The target is a DUF1797 family protein from Planococcaceae.

Target sequence: MELNNIKELLMTISQYHTVNITQTFSKTGEDWIVVKCMPETRVLELTYIQTQTVEHHTSIDEAATIIARQIN

Starting antibody Fv, numbered sequentially along each chain: VH: QVQLVQSGAEVKKPGASVKVSCKASGYSFTLALFNWVRQATGQGLEWMGWIIIGINKKGYAQKFQGRVTMTRNTSISTAYMELSSLRSEDTAVYYCARDRFGVSPGAFHYWGQGTTVTVSS VL: QSVLTQPPSVSAAPGQKVTISCSGSSSNIGSGDVSWYQQLPGTAPKLLIYDNNKRPSGIPDRFSGSKSGTSATLGITGLQTGDEADYYCGTAEPGDEFAIVFGGGTKLTVL

Folding the sequences together gives this model.
């Protein structure tokens, strides 16, 4: 998935944070990262499915770069 | 400039379906939230539902659950609303409306011209 | 019956001021932001006010909005005959900020 497409998805999730949107990114046909935007803080929460590790990011560009590296 | 141009008037019989289109021009179709609102003659505005274009997520007003479907085609920048099992009380003007990205999503900054749907036997 | 209550009509002379009220509850106006829409005869609605008191570009400052508790008010000063229209308030439905409930509308007559 192209970095710019990932950025647009994260911008959408952040804009509409009150809907509790979750987006799953896959690597090689397997679910890899789940992203949501925290409704009150607008912080992006990345959950790595393989390790159950959770990261928090305030930058859409940073989060998108991390996701692109992880799934490509 | 964002412009929303809707499909033309429709006349339908009870039990039929109608699909109204809303073609967007201008900026950032894939980042938009679209809403559909209807208005019967001499009546107020009635919200029907929303679609978030870029992720294809939808939310429908309870009154229309099971009868309404909201879709989009990003290649032609067009949103759709389909209402099935039409009744005479579905006779109304149907509007598409959208938010302005980066501003409160609960306000409808841009409106289509409206599509008259008449349901009669 | 609309969830948000507006007077069915108001009237005033050109040059005068009117206010249009919108009454709701703690679950809608009390917790959400209010928008106002003008609908001229035979046309689509147009956004006048969003986020309680903000005007989109192109809306003159003689249109104003405010919110207090569970009520909102649209103010129009320097009334013109072209302001004759229906006016609707809208706010989020409980639990979804961008799903909207509307008031029943207020017909403004300029005499």
């Amino acid at each position: 998935m192209e970095l710019n497409n990932i950025k647009e998805l994260l911008m959408t999730i952040s804009q509409y944070h009150t809907v509790n949107i979750t987006q799953t990114f896959s690597k090689t046909g397997e679910d890899w990262i789940v992203v949501k935007c925290m409704p009150e803080t607008r912080v992006l929460e990345l959950t790595y499915i393989q390790t159950q590790t959770v990261e928090h990011h305030t930058s859409i560009d940073e989060a998108a770069t991390i996701i692109a590296r992880q799934i490509n | 400039q964002v412009q929303l141009v809707q499909s033309g008037a429709e006349v339908k019989k009870p039990g039929a379906s109608v699909k109204v289109s809303c073609k967007a021009s201008g900026y950032s179709f894939t980042l938009a939230l679209f809403n559909w609102v209807r208005q019967a003659t001499g009546q107020g505005l009635e919200w029907m539902g929303w679609i978030i274009i870029g992720i294809n997520k939808k939310g429908y007003a309870q009154k229309f659950q099971g009868r309404v479907t909201m879709t989009r085609n990003t290649s032609i920048s067009t949103a759709y609303m389909e209402l099935s099992s039409l009744r005479s009380e579905d006779t109304a003007v149907y509007y598409c409306a959208r938010d302005r990205f980066g501003v409160s999503p609960g306000a409808f900054h841009y409106w289509g011209q409206g599509t008259t749907v008449t349901v009669s036997s | 019956q609309s969830v948000l209550t507006q007077p069915p009509s108001v009237s005033a002379a050109p040059g005068q001021k009117v206010t249009i009220s919108c009454s709701g509850s703690s679950s809608n106006i009390g917790s959400g932001d209010v928008s106002w829409y003008q609908q001229l005869p035979g046309t689509a609605p147009k956004l006048l006010i969003y986020d309680n008191n903000k005007r989109p570009s192109g809306i003159p400052d003689r249109f104003s909005g405010s919110k207090s508790g569970t009520s909102a008010t649209l103010g129009i000063t320097g009334l013109q005959t072209g302001d004759e229209a229906d006016y609707y308030c809208g706010t989020a439905e409980p639990g979804d900020e961008f799903a909207i409930v509307f008031g029943g509308g207020t017909k403004l007559t300029v005499l």

Every structure here, like every gain, loss or tie, is a computational estimate rather than a measurement.

## Round 1: VL 98

Problem: What happens when VL F98I replaces an aromatic ring in CDR-L3 with a smaller, branched side chain?

Solution: It underperforms in silico against the starting design, which remains the template, our best design so far. VL F98 rests against target Y16 and V19, while the isoleucine variant cannot be placed reliably on the target. The broad ring probably supplies a surface that isoleucine cannot match.

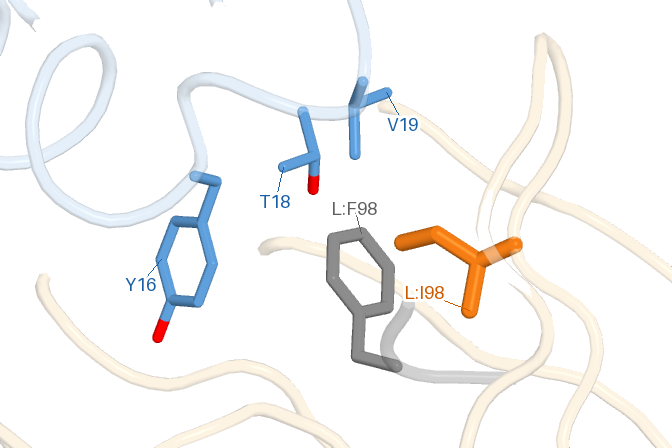
VL F98I overlaid on the template's pose, with the old side chain gray, the new one orange, and target Y16, T18 and V19 blue. The close-ups each come from a single predicted structure, whose polar contacts are dashed; some don't hold up in repeat predictions, and the text doesn't count them.

## Round 2: VL 94

Problem: How does VL P94G, also in CDR-L3, fare?

Solution: The variant underperforms and is dropped. VL P94 has no consistent target contact, yet with glycine the predicted binding position becomes uncertain. Contacts do not explain this, though the rigid proline may help shape the loop.

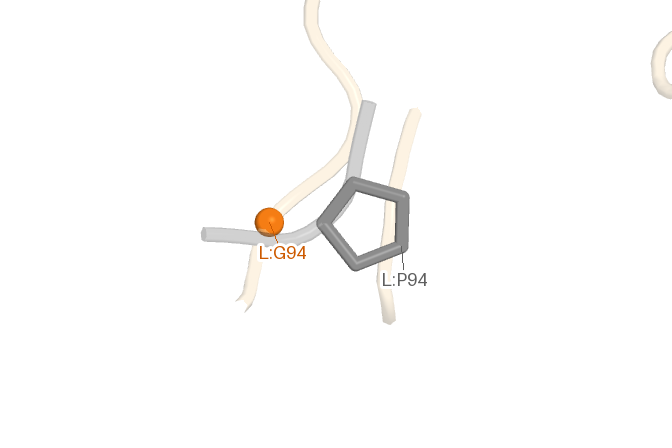
VL P94G overlaid on the template's pose, with no target residue near enough to draw.

## Round 3: CDR-H2 and CDR-L3

Problem: What comes of combining VH G54L and I55L with VL G95S and F98Y?

Solution: The result is a computed tie, so the template stays. VH L54 meets target E8 and L9, where glycine only grazes L9. VH L55 keeps target T12 and I21 and adds L9. VL S95 newly brushes target T18 and V19, while VL Y98 holds V19 but loses Y16. Gains and losses may be cancelling.

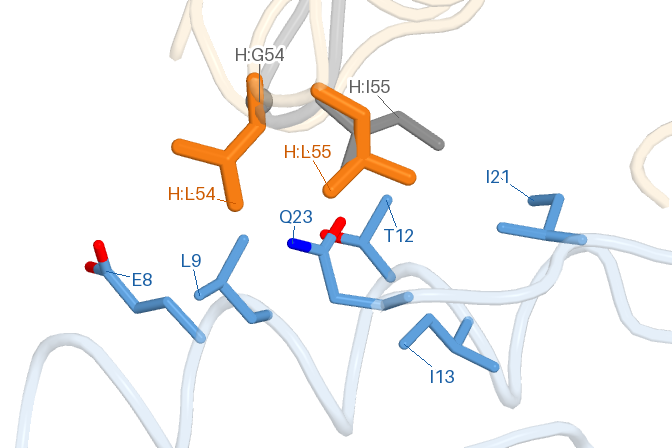
VH I55L and G54L beside target E8, L9, T12, I13, I21 and Q23.

## Round 4: VH 31

Problem: What does removing a CDR-H1 side chain with VH L31G do?

Solution: It performs on a par with the template and is not kept. VH L31 lies against target E8 and M11 and makes a backbone hydrogen bond to Y16, whereas glycine only skims T12 and Y16. Shifts elsewhere may compensate. Although VH I55 loses target I21, VH I52 gains target T12, and VH K57 hydrogen-bonds to the backbone of target T22.

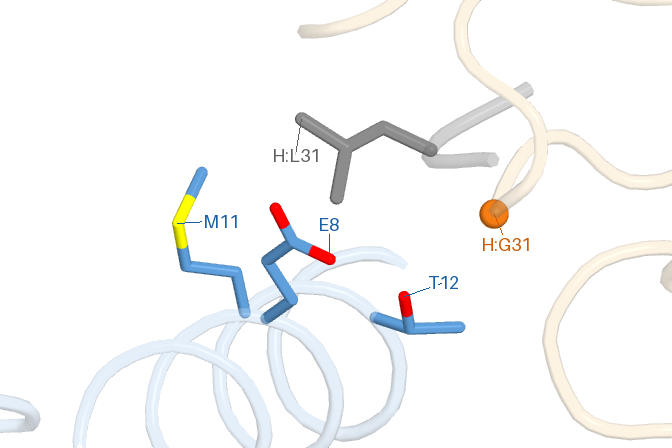
VH L31G with target E8, M11 and T12.

## Round 5: Changes across three loops

Problem: How do VH L33I and I55V perform alongside VL D96L and F98W?

Solution: They underperform by a wide margin and are discarded. In the template, VH L33 contacts target Y16 through both packing and a backbone hydrogen bond, and VH I55 touches target T12 and I21. VL F98 covers target Y16 and V19, and VL D96 grazes V19. The variant gives no trustworthy complex, so we cannot read its contacts or blame any one change.

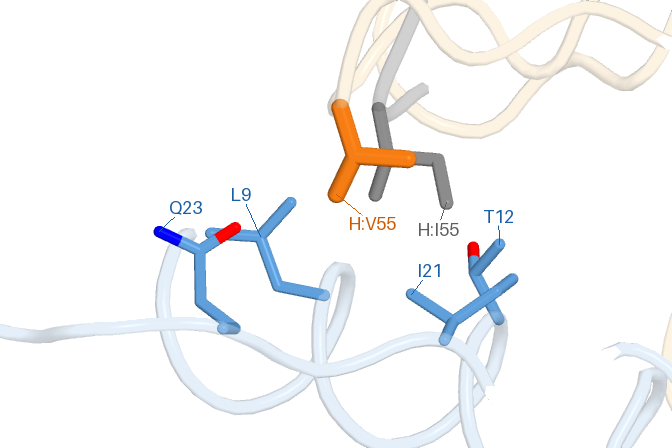
VH I55V with target L9, T12, I21 and Q23.

## Round 6: VH 54

Problem: What does VH G54L do on its own?

Solution: It greatly outperforms the template in silico and takes its place. Glycine hardly reaches target L9, but leucine settles against both E8 and L9 on the target's helix. It probably buries nonpolar surface on that leucine and on the glutamate's carbon stem. The same change is part of the tie in round 3, which suggests that its three companions there collectively offset the benefit.

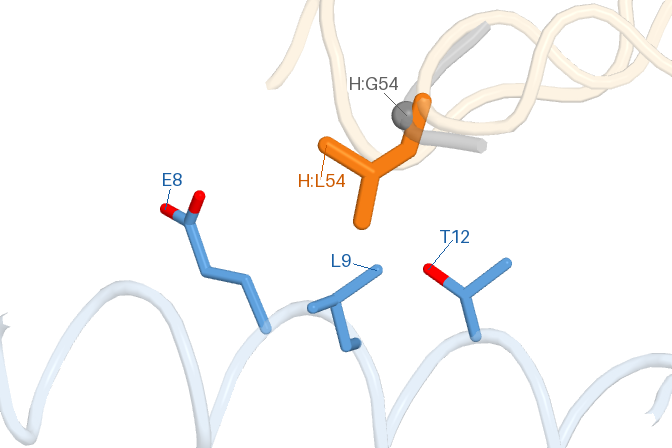
VH G54L next to target E8, L9 and T12.

## Round 7: VH 33

Problem: How does an unbranched side chain, introduced by VH L33M, compare?

Solution: Methionine outperforms leucine, giving a new template. Both lie against target Y16 and make a backbone hydrogen bond to it, so the differences appear elsewhere. VL P94 now touches target T18, VL G95 forms a backbone-to-backbone hydrogen bond with T18, and VL D96 hydrogen-bonds to target N20. Meanwhile, VH K57 loses target V19 and VL F98 loses target Y16. Flexible methionine may let CDR-L3 sit more snugly.

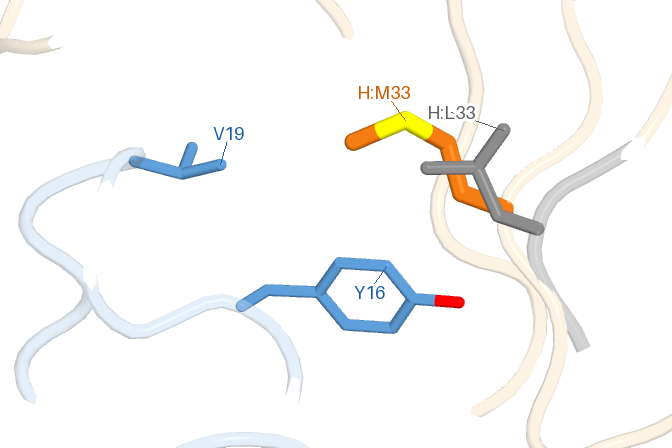
VH L33M with target Y16 and V19.

## Round 8: CDR-H2, CDR-H3 and CDR-L3

Problem: What is the effect of VH I55M, D99N and V103N plus VL D96T?

Solution: This set underperforms heavily, leaving the template in place. VH M55 extends from target I21 to T12, I13 and Q23, and VH N103 keeps the backbone hydrogen bond to target Q15. However, VH N99 loses the aspartate's hydrogen bonds to target Q15 and Y16, and VL T96 loses the one to target N20. VL P94 and G95 also let go of target T18. Extra packing apparently cannot replace this polar network, although no change is isolated.

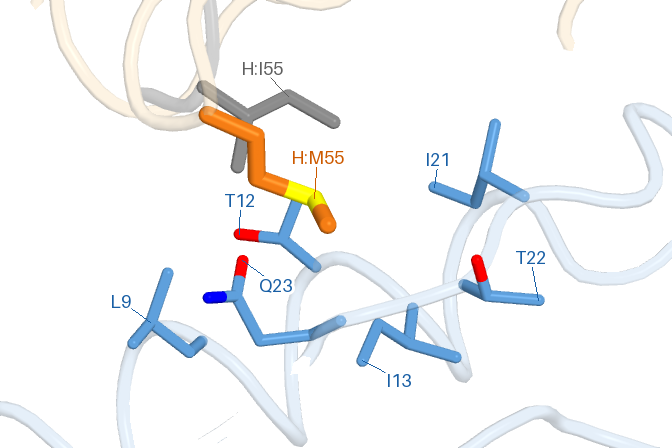
VH I55M among target L9, T12, I13, I21, T22 and Q23.

## Round 9: Changes across four loops

Problem: Where do VH A32G, I55L and F108L, together with VL F98W, take the design?

Solution: The combination outperforms in silico, and all four changes enter the template. VH G32 grazes target Y16 as alanine does, and neither residue at VH 108 has a lasting target contact. VH 55 trades target I21 for T12, while VL W98 keeps target T18 and V19.

Elsewhere, VH K57 gains a hydrogen bond to the target's T22 backbone, and VH F101 reaches target T12. Hydrogen bonds from VH L31 to target Y16 and from VH D99 to target Q15 disappear. With such mixed shifts, the credit belongs to the group.

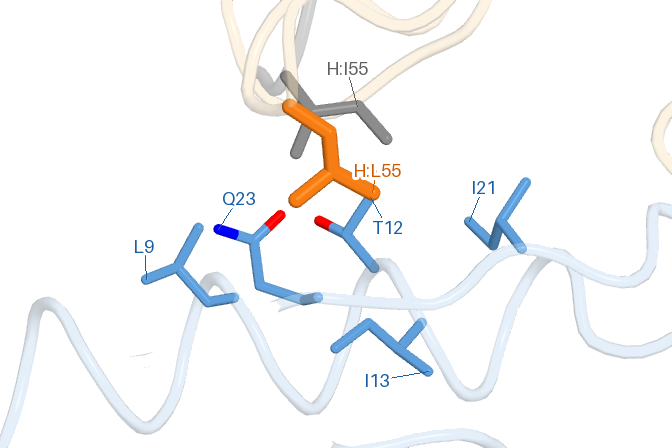
VH I55L with target L9, T12, I13, I21 and Q23.

## Round 10: Valine at VH 33

Problem: What follows from shortening the methionine with VH M33V?

Solution: Valine underperforms sharply, so methionine stays. VH V33 still touches target Y16 but lacks the backbone hydrogen bond. VH W50, I52 and L55 lose target V19, Y16 and T12, respectively, while VH S28 and T30 gain hydrogen bonds to target E8 and VH L31 reaches target M11. A short side chain that branches beside the backbone may tilt the target away from CDR-H2.

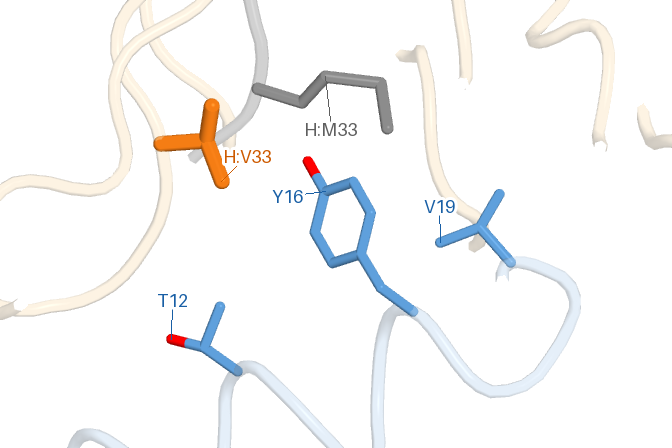
VH M33V near target T12, Y16 and V19.

## Round 11: VH 103

Problem: Does the polar change VH V103Q in CDR-H3 make a difference?

Solution: It roughly matches the template and is not adopted. Both residues make a backbone hydrogen bond to target Q15, which probably explains why the side chain matters little. VL P94 loses its contact with target T18 at no evident cost.

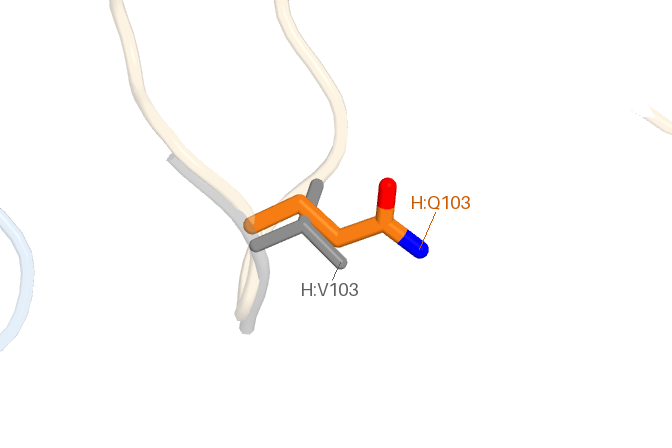
VH V103Q, with no target residue close enough to show.

## Round 12: Histidine at VL 98

Problem: How does VL W98H, which brings a smaller and more polar ring, perform?

Solution: It greatly underperforms in silico, and tryptophan is retained. Histidine keeps target V19 and replaces packing against target T18 with a hydrogen bond. VH L55 gains target I21, but VL P94 and G95 lose target T18, and VH K57 loses its bond to target T22. A large, mostly nonpolar ring seems to support the surrounding interface better.

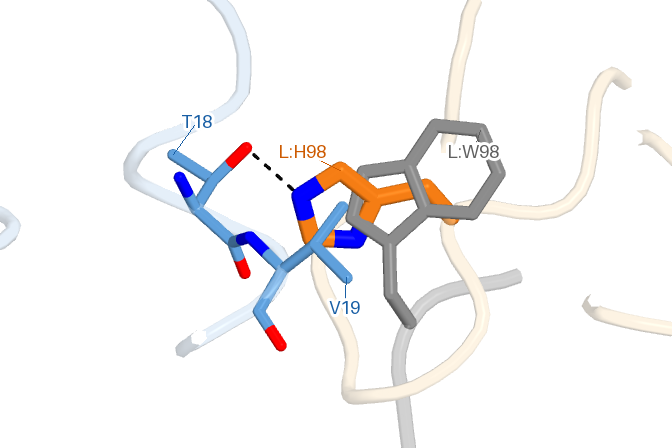
VL W98H beside target T18 and V19.

## Round 13: Paired changes in each chain

Problem: What happens with VH I52Y and K57N plus VL G95T and W98V?

Solution: The variant underperforms severely and is set aside. In the template, VH I52 contacts target Y16 and I21, and VH K57 engages target I21 and T22. VL G95 bonds to the backbone of target T18, and VL W98 covers T18 and V19. No dependable arrangement emerges for the variant, so the cause is unresolved, although losing the VL 98 ring echoes round 1.

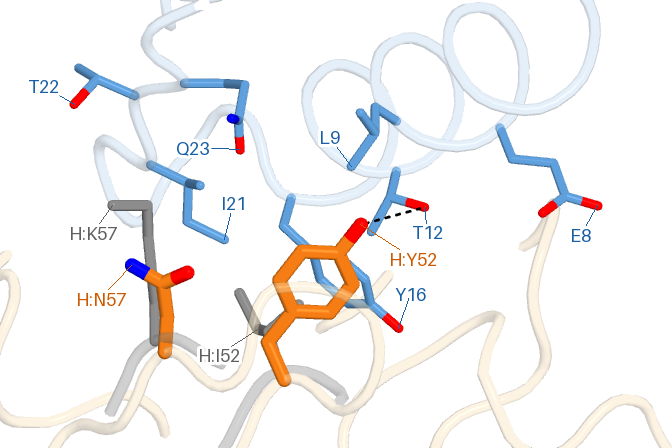
VH I52Y and K57N with target E8, L9, T12, Y16, I21, T22 and Q23.

## Round 14: Phenylalanine at VH 31

Problem: What does the aromatic change VH L31F do?

Solution: It comes out about level, and the template is unchanged. VH L31 by now only brushes target E8 and T12. Phenylalanine makes firmer contact with E8, while VL P94 loses target T18, possibly an even trade.

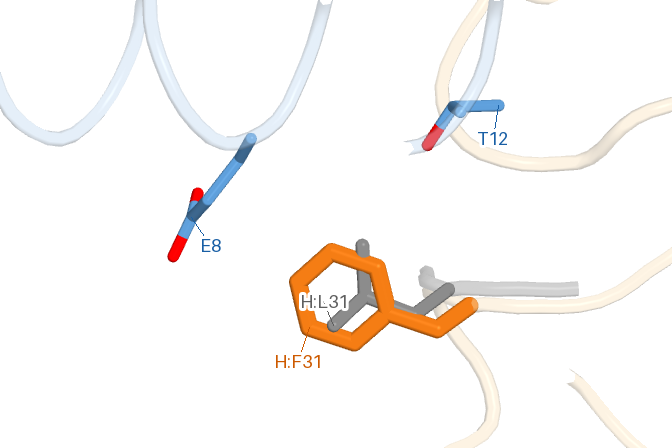
VH L31F with target E8 and T12.

## Round 15: All VH loops and CDR-L3

Problem: How does the design respond to VH G32I, I52F and F101K with VL G95S?

Solution: It underperforms by a large margin, and none of the changes is kept. VH I32 still only grazes target Y16, and VH F52 preserves contact with target Y16 and I21. VH K101 merely skims target Q15, where phenylalanine covers M11, T12 and Q15, and VL S95 loses the bond to target T18.

Hydrogen bonds from VH G102 to target Q15 and from VL D96 to target N20 also vanish. Charged lysine may be a poor substitute for a ring against this helix, but it is not tested alone.

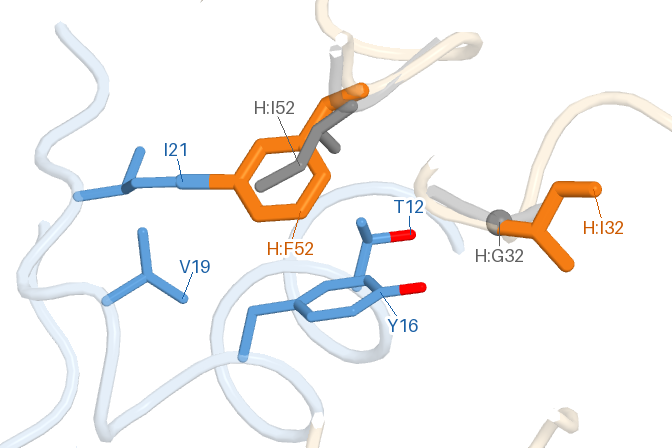
VH I52F and G32I near target T12, Y16, V19 and I21.

## Round 16: Methionine at VH 31

Problem: How does the more flexible VH L31M compare?

Solution: The computed outcome is neutral, so leucine stays. Methionine rests on target E8 and M11, in place of leucine's faint contacts with E8 and T12. Since glycine and phenylalanine also tie, packing here appears to add little.

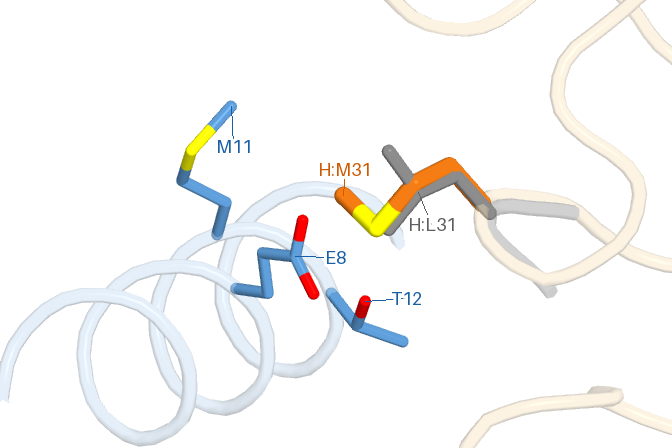
VH L31M with target E8, M11 and T12.

## What the predictions favor

The best design is the template from round 9, which far outperforms the start in silico and has a confidently predicted interface. It carries VH A32G, L33M, G54L, I55L and F108L, plus VL F98W.

Final sequence: VH: QVQLVQSGAEVKKPGASVKVSCKASGYSFTLGMFNWVRQATGQGLEWMGWIIILLNKKGYAQKFQGRVTMTRNTSISTAYMELSSLRSEDTAVYYCARDRFGVSPGALHYWGQGTTVTVSS VL: QSVLTQPPSVSAAPGQKVTISCSGSSSNIGSGDVSWYQQLPGTAPKLLIYDNNKRPSGIPDRFSGSKSGTSATLGITGLQTGDEADYYCGTAEPGDEWAIVFGGGTKLTVL

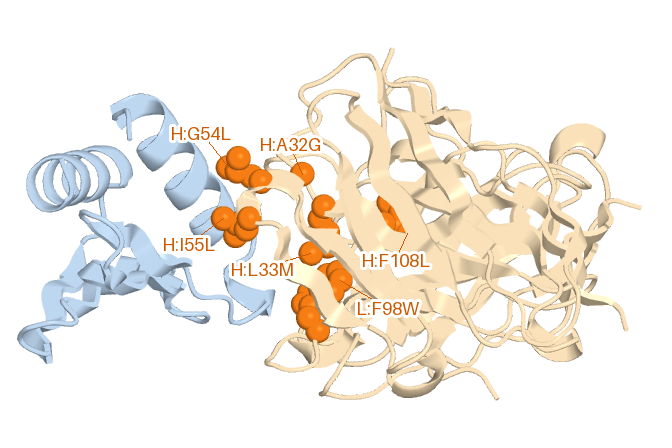
The whole final complex, with the target pale blue, the binder pale orange, and side chains that differ from the start as orange spheres.

Along the target's helix, the predictions favor nonpolar cover. VH L54 against target E8 and L9 is the clearest single gain. VH L55 meets target T12, and the ring of VH F101 spans target M11, T12 and Q15.

Target Y16 is the hub, surrounded by VH M33, I52, D99 and P105. Methionine is preferred at VH 33, and the aspartate supplies a hydrogen bond. Nearby, VH G102 and V103 make backbone hydrogen bonds to target Q15.

From target T18 to T22, the models favor large rings flanked by hydrogen bonds. VL W98 covers target T18 and V19, helped by VL P94 and VH W50, respectively. VL G95, VL D96 and VH K57 bond in turn to target T18, N20 and T22.

VH 31 and 103 tolerate the single changes tried. The predictions argue against valine at VH 33, isoleucine or histidine at VL 98, and glycine at VL 94. More tentatively, because the evidence comes from grouped changes, they also favor leaving VH D99, VH F101, VL G95 and VL D96 intact, and avoiding extra packing that comes at the expense of the hydrogen-bond network.